Q: The target is small ribosomal subunit protein bS6 from Actinomycetota: MRRYEMMIIVTDTLEEEAAVAAFDRAKDILAQQGGTLLDEAWWGRRKLAYEINKRDFGYYGVLDFEGTSEAVAELERLLKISDDIVRFKTVRPEIRVRASA

The starting antibody Fv, numbered sequentially along each chain, is: VH: EVQLVESGGGLVQPGRSLRLSCTASGFILSFWPIDWVRQAPGKGLEWVAEIQHIDAGHHTEYAESVKGRFTISRDDSKSIVYLQMNSLRTEDTALYYCTRISRFYIDDVTVKAMSVWGKGTTVTVSS VL: DIQMTQSPSSVSASVGDRVTITCRASQSISSYLNWYQQKPGKAPKLLIYKASRLRSGVPSRFSGSGSGTDFTLTISSLQPEDFASYFCQQTYSYPWTFGGGTKVEME

In silico complex, binder last:
Amino acid sequence: MRRYEMMIIVTDTLEEEAAVAAFDRAKDILAQQGGTLLDEAWWGRRKLAYEINKRDFGYYGVLDFEGTSEAVAELERLLKISDDIVRFKTVRPEIRVRASA
Amino acid sequence: EVQLVESGGGLVQPGRSLRLSCTASGFILSFWPIDWVRQAPGKGLEWVAEIQHIDAGHHTEYAESVKGRFTISRDDSKSIVYLQMNSLRTEDTALYYCTRISRFYIDDVTVKAMSVWGKGTTVTVSS
Amino acid sequence: DIQMTQSPSSVSASVGDRVTITCRASQSISSYLNWYQQKPGKAPKLLIYKASRLRSGVPSRFSGSGSGTDFTLTISSLQPEDFASYFCQQTYSYPWTFGGGTKVEME
Repeated sequence: MRRYEMMIIVTDTLEEEAAVAAFDRAKDILAQQGGTLLDEAWWGRRKLAYEINKRDFGYYGVLDFEGTSEAVAELERLLKISDDIVRFKTVRPEIRVRASA
Repeated sequence: EVQLVESGGGLVQPGRSLRLSCTASGFILSFWPIDWVRQAPGKGLEWVAEIQHIDAGHHTEYAESVKGRFTISRDDSKSIVYLQMNSLRTEDTALYYCTRISRFYIDDVTVKAMSVWGKGTTVTVSS
Repeated sequence: DIQMTQSPSSVSASVGDRVTITCRASQSISSYLNWYQQKPGKAPKLLIYKASRLRSGVPSRFSGSGSGTDFTLTISSLQPEDFASYFCQQTYSYPWTFGGGTKVEME
């Protein structure tokens, strides 16, 4: 079990009720894969400028959770094939483990 | 591991200035609102200021007792939130915490809560 | 500003006791009320949000109830680690405001 943060952007072509349903589905998939949601932030519809130099509108949400690498991989796989998900980014809070050489 | 670490506290005379830092690690600071909360010795908690995540257009809120004297800001590239405290008064003496604000979606509404806290940094304003 | 009035200001209790703490808002805050625990020398810890929702990892002996102006935190069977101060907080409108706290101490 490791701690992850996942940012999810849902298409702004949906009404908020449908967009948050997509966010809730991601939480459900996480639970089905044995992950534990620890914290969350639902921003709703926002214009976001972050590490990419383009301006996008979308519904933005963040999940802070614990899970296995397998649970994260399955969640990412399902998000990649969803028509409603514009983008997601998973961050591992643990800095690369470096063996003492 | 998700952490907030405050620094920059100290002993200062009334009327002077001090800048506090809140350093975030283990999460992407730009996605989360951050608040400052203070606790005077032996007293309860007092909310001080809030800064929204970056795409909220720099929106800030202040307690009336600090408005015009304190400025909250953030540098997401450095993962730091600042509290600039000007014209300090003895009643500003407290342990200052920074907090990460959760935004839970429940029953068709968002609910804010202070889900992650630092250990605090002490500010003493005394002649 | 919305004033939050907490009672009692302190309570002496023994392990195994049921402890009830109340919080009253000066106006309706719907269910926008959080509870925090603070042990001596430590930062507060979120226990309950939206009046009754337990934060992940919080023991089930903690429960919250209420809406509008009157709210209650209950510890069903006090454990040694529960001796602490407890604060309510409203997030209905700025400025966010806290109750004055309730110190739960060993009898």

Where do they meet?

A: Mostly on the target's strands, where acidic Glu5, Asp39 and Asp64 accompany hydrophobic Met7, Trp42, Trp43 and Val62. Heavy-chain loops supply most contacts. All structures and binding outcomes here are computed, not measured.

Q: What does the first round, heavy-chain R103L in CDR-H3, do?

A: It ranks far better and becomes the parent, the design to beat. Both residues make backbone hydrogen bonds with target Glu40 and Trp42. Arginine packs against target Ala41 and Trp43 but sits near the positive Arg46; leucine rests on Ala41 and Trp42. Relieving that repulsion probably outweighs a lost hydrogen bond between heavy-chain Tyr105 and target Glu40.

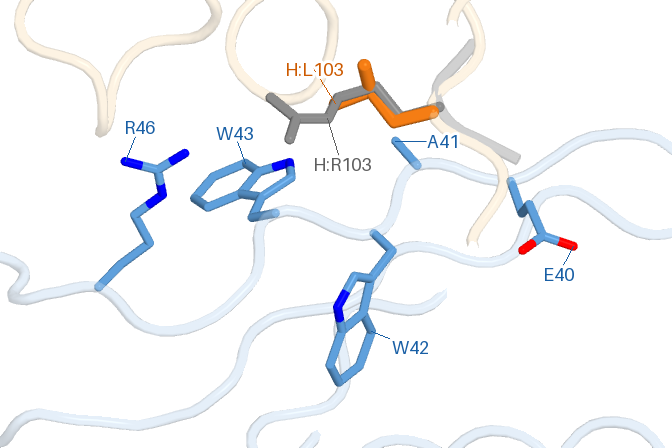
Heavy-chain R103L, old side chain gray and new orange, with target Glu40, Ala41, Trp42, Trp43 and Arg46 in blue. Each close-up shows one of several predicted models, with close polar atoms joined by dashes; the description keeps to bonds found in a majority of the models.

Q: And heavy-chain F27Y with Y105F?

A: The pair is strongly disfavored by the calculation. In CDR-H1, either ring at 27 only grazes the target. In CDR-H3, Phe105 keeps target Val20 and Trp42 but loses Glu16, while heavy-chain Ile28 and Phe31 also lose some packing. Neither substitution can be blamed alone.

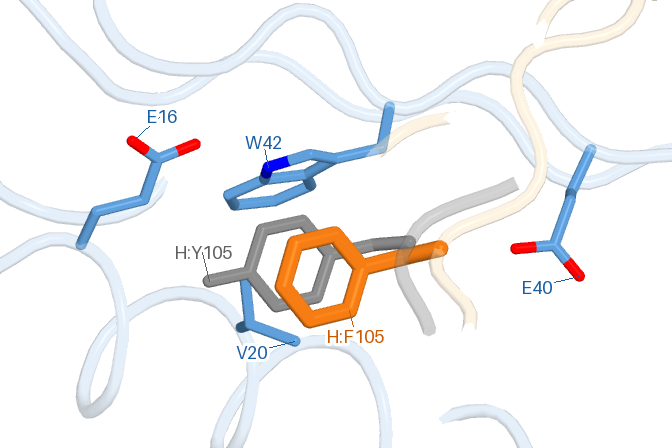
Heavy-chain Y105F with target Glu16, Val20, Glu40 and Trp42.

Q: What about heavy-chain S30A in CDR-H1?

A: It ranks far worse. Serine and alanine both merely brush target Trp43, so the contacts do not explain the drop.

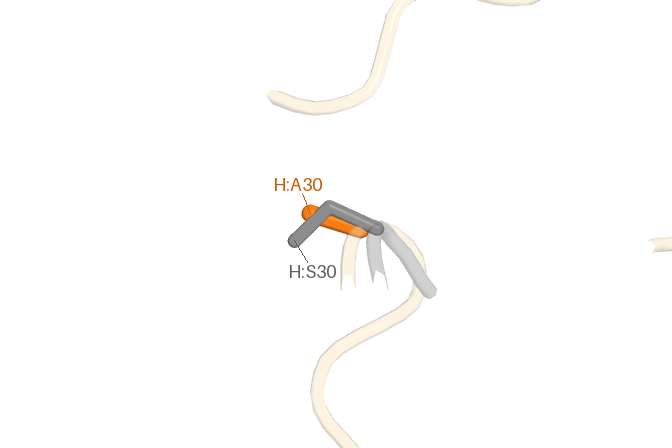
Heavy-chain S30A, with no target residue near enough to draw.

Q: How do heavy-chain I28T and L103K fare together?

A: They underperform badly in silico. Thr28 in CDR-H1 trades packing for an added hydrogen bond to target Glu5. Lys103 keeps the backbone bonds but returns a positive charge beside target Arg46, and heavy-chain Phe31 loses its hold on target Trp43. The charge is a plausible cause, as with arginine, though it is not isolated.

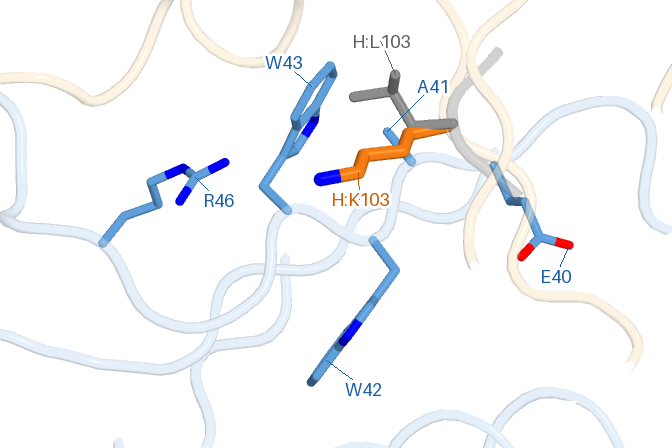
Heavy-chain L103K with target Glu40, Ala41, Trp42, Trp43 and Arg46.

Q: And heavy-chain H53F in CDR-H2?

A: It is predicted to be very damaging. Histidine lies against target Trp43, whereas phenylalanine meets Arg46 instead, suggesting that the smaller, polar ring fits better beside the tryptophan.

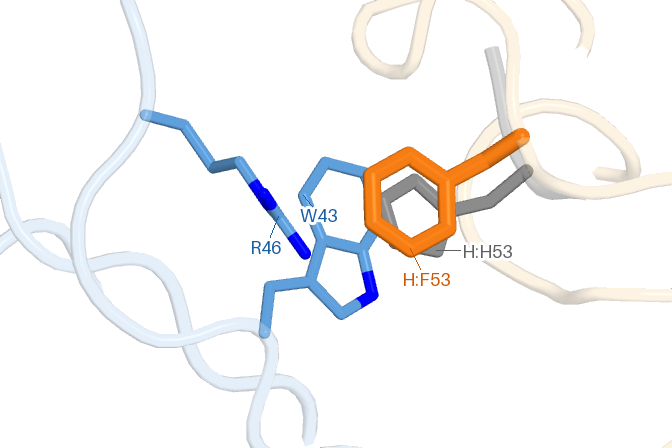
Heavy-chain H53F with target Trp43 and Arg46.

Q: What happens with heavy-chain K112S in CDR-H3?

A: It is far inferior by the score. Neither residue touches the target consistently. Elsewhere, heavy-chain Tyr105 regains its bond to target Glu40 and light-chain Arg55 gains a salt bridge to target Asp39, leaving the loss unexplained.

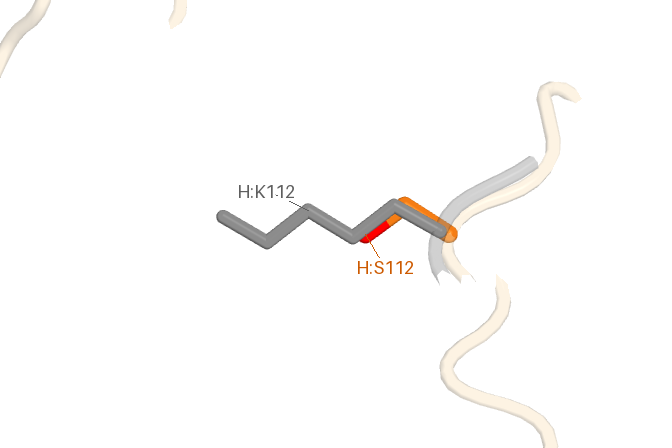
Heavy-chain K112S, with no target residue within drawing range.

Q: And heavy-chain S102T, in the same loop?

A: The calculation strongly disfavors it. Serine hydrogen-bonds to target Asp39; with threonine, the antibody cannot be placed reliably. The hydroxyl remains, so the extra methyl may crowd a tight spot.

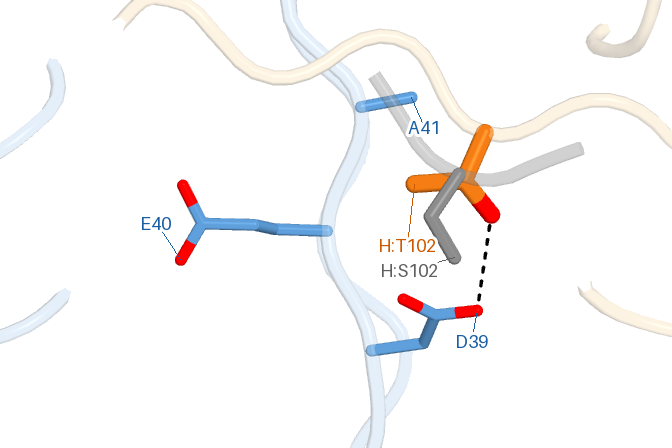
Heavy-chain S102T with target Asp39, Glu40 and Ala41.

Q: How does heavy-chain F31L in CDR-H1 do?

A: It ranks far below the parent. Leucine keeps the backbone hydrogen bond to target Trp43 and packing with Trp43 and Val62, but loses Glu5 and Met7. It seems too small to cover this patch.

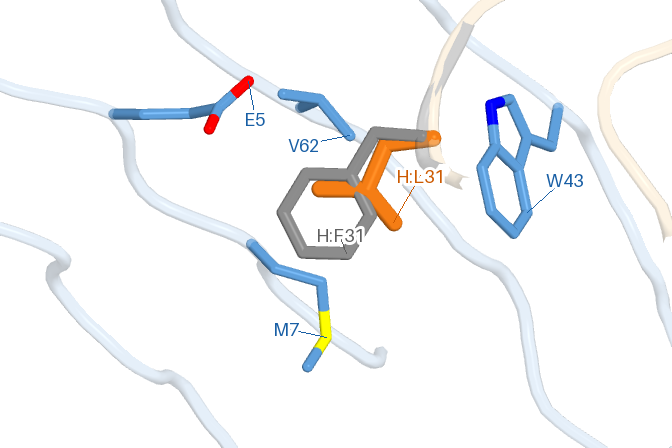
Heavy-chain F31L with target Glu5, Met7, Trp43 and Val62.

Q: And heavy-chain F31W?

A: It outperforms the parent in silico and is carried forward. Tryptophan retains phenylalanine's contacts and adds target Met6 and Val91. Its broader ring probably covers more of this largely hydrophobic surface.

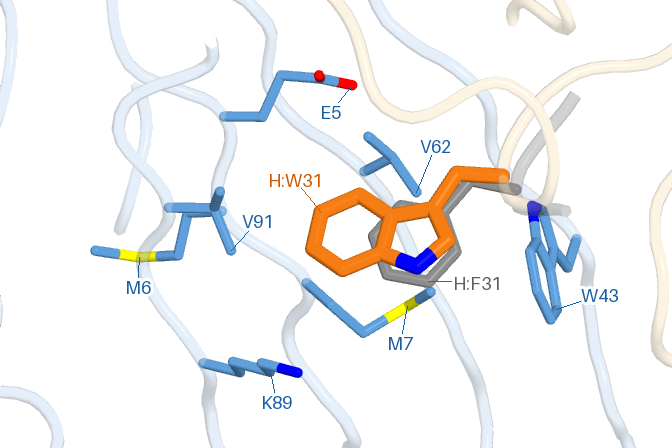
Heavy-chain F31W with target Glu5, Met6, Met7, Trp43, Val62, Lys89 and Val91.

Q: What about heavy-chain I28T with D55G?

A: This pair is favored by the calculation, and both join the parent. Thr28 keeps the backbone bond to target Glu5 and exchanges packing on Glu5 and Val91 for another hydrogen bond to that glutamate. In CDR-H2, Asp55 lies against target Trp43, while glycine only skims Trp43 and Arg46. The credit cannot be divided, but Thr28 is evidently acceptable here, which adds to the suspicion on Lys103 earlier.

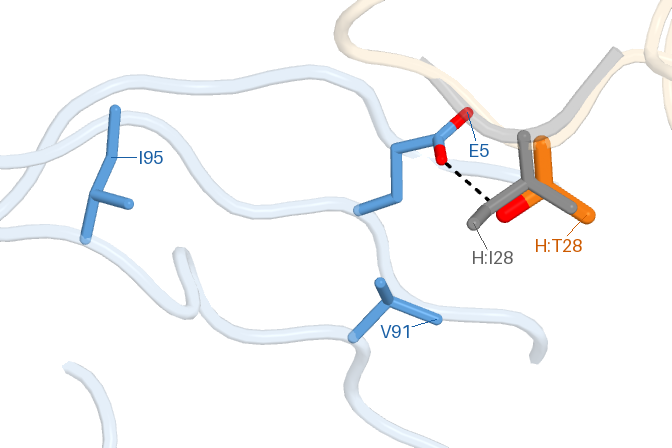
Heavy-chain I28T with target Glu5, Val91 and Ile95.

Q: And heavy-chain W31P with H53N?

A: Together they rank far worse, and no dependable complex emerges. Proline removes the broad ring and restricts the backbone, while asparagine replaces the histidine resting on target Trp43. Either could be responsible.

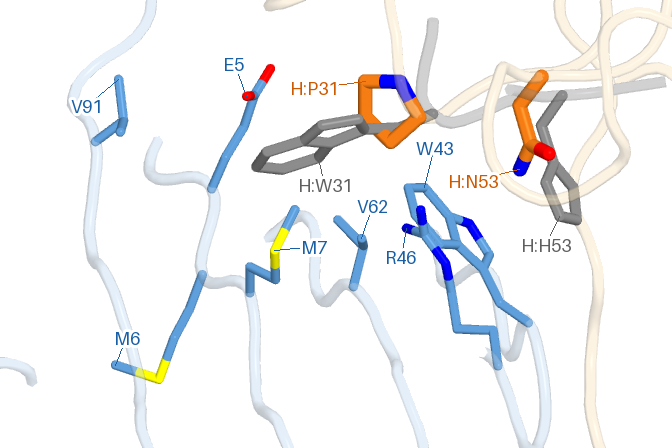
Heavy-chain W31P and H53N with target Glu5, Met6, Met7, Trp43, Arg46, Val62 and Val91.

Q: What does light-chain S56L in CDR-L2 do?

A: It is predicted to be tolerated, with no real gain, so the parent stays. Serine's hydrogen bond to the backbone of target Leu37 gives way to packing against Leu38, apparently an even trade.

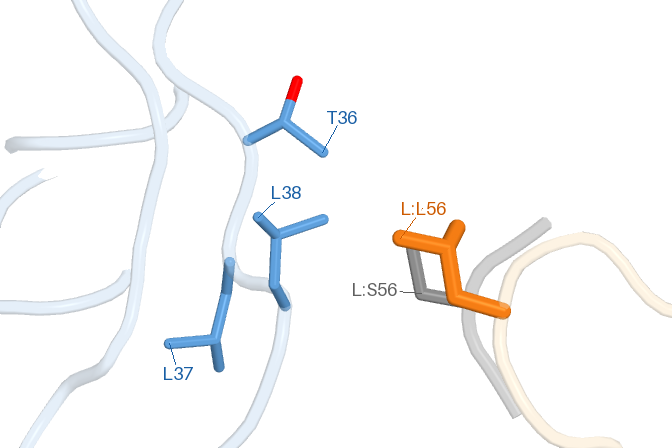
Light-chain S56L with target Thr36, Leu37 and Leu38.

Q: And light-chain S56F?

A: It ranks about level with the parent and is not kept. The ring replaces the same hydrogen bond with packing on target Thr36 and Leu38. This position seems to accept quite different side chains.

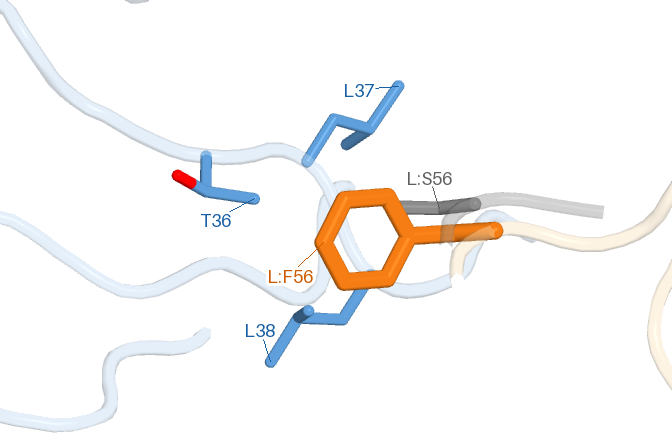
Light-chain S56F with target Thr36, Leu37 and Leu38.

Q: How does heavy-chain G55I fare?

A: It is inferior by the score. Isoleucine presses against target Trp43 and Arg46, which glycine hardly reaches, but heavy-chain Ile54 loses its own contact with Trp43. The added bulk may displace that neighbor.

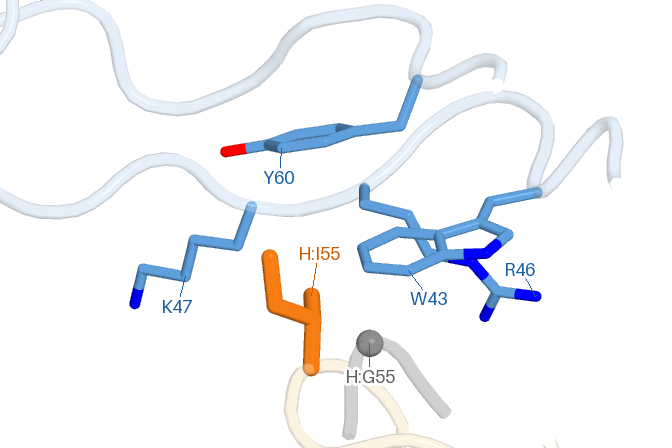
Heavy-chain G55I with target Trp43, Arg46, Lys47 and Tyr60.

Q: And heavy-chain W31K with G55E?

A: The combination is predicted to be highly damaging and yields no trustworthy binding geometry. Lysine would bring charge to the hydrophobic patch that tryptophan covers, and glutamate adds bulk and charge to CDR-H2. Their effects cannot be separated.

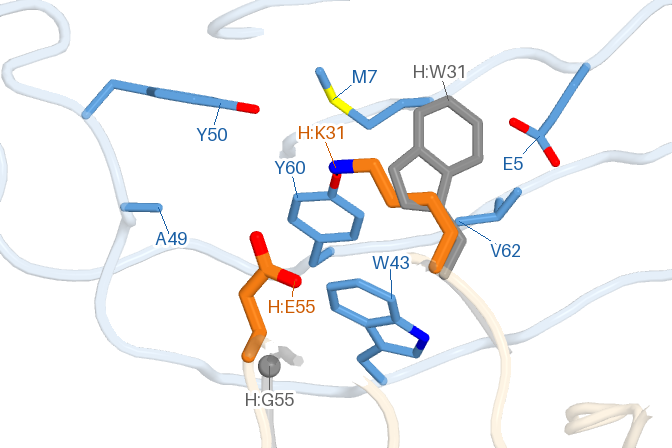
Heavy-chain W31K and G55E with target Glu5, Met7, Trp43, Ala49, Tyr50, Tyr60 and Val62.

Q: What about heavy-chain S102D?

A: It underperforms by a wide margin in silico. Serine's hydrogen bond to target Asp39 is replaced by a negative charge beside that acid, and heavy-chain Ser115 loses its bond to Asp39 too. Repulsion is the likely cause.

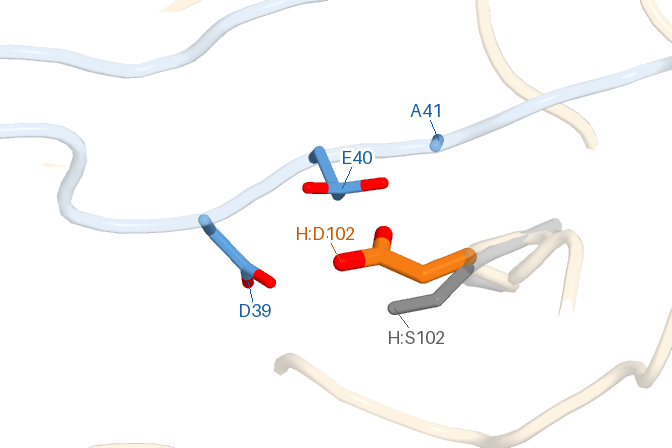
Heavy-chain S102D, the old binder laid onto the new pose, with target Asp39, Glu40 and Ala41.

Q: And heavy-chain D108Y in CDR-H3?

A: It is neither favored nor disfavored, so the parent keeps aspartate. Tyrosine packs against Glu17 on a target helix, removing a close pairing of negative charges. Perhaps water already screens that repulsion.

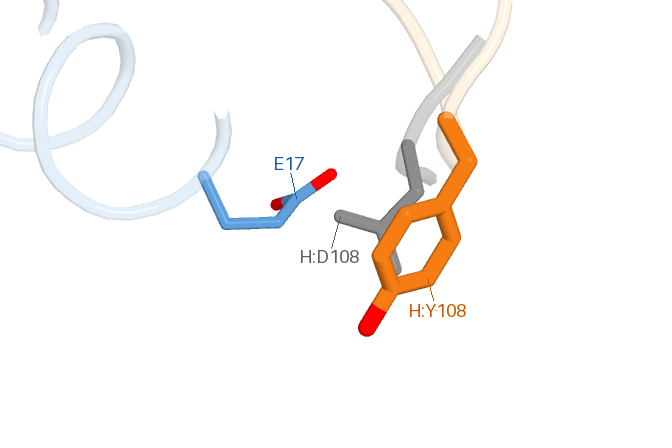
Heavy-chain D108Y with target Glu17.

Q: Which design ranks best overall?

A: The one carrying heavy-chain I28T, F31W, D55G and R103L, which ranks far better than the start and has a confidently predicted interface: VH: EVQLVESGGGLVQPGRSLRLSCTASGFTLSWWPIDWVRQAPGKGLEWVAEIQHIGAGHHTEYAESVKGRFTISRDDSKSIVYLQMNSLRTEDTALYYCTRISLFYIDDVTVKAMSVWGKGTTVTVSS VL: DIQMTQSPSSVSASVGDRVTITCRASQSISSYLNWYQQKPGKAPKLLIYKASRLRSGVPSRFSGSGSGTDFTLTISSLQPEDFASYFCQQTYSYPWTFGGGTKVEME

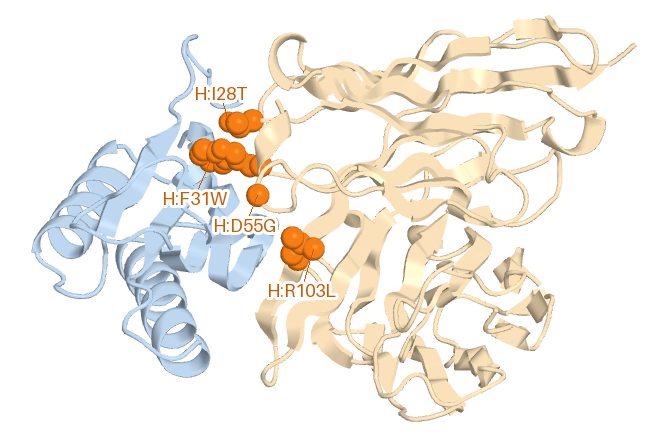
The final complex, target pale blue and binder pale orange, with side chains that differ from the start as orange spheres.

Q: What does this target want from a binder?

A: In heavy-chain CDR-H1, the predictions favor a large aromatic at 31, best of all tryptophan, over target Met7, Val62 and Val91, with Thr28 and Trp32 hydrogen-bonding to target Glu5. In CDR-H3, they favor an uncharged leucine at 103, its backbone paired with the target strand, and a small serine at 102 bonding to target Asp39. Heavy-chain Arg100, never varied, forms salt bridges with target Asp39 and Asp64.

They also favor keeping heavy-chain His53 against target Trp43, glycine over isoleucine at heavy-chain 55, and, for less clear reasons, heavy-chain Ser30, Tyr105 and Lys112. Light-chain 56 and heavy-chain 108 appear permissive. On the heavy chain, they argue against shrinking 31, placing positive charge at 103, or putting an acid or a branched side chain at 102.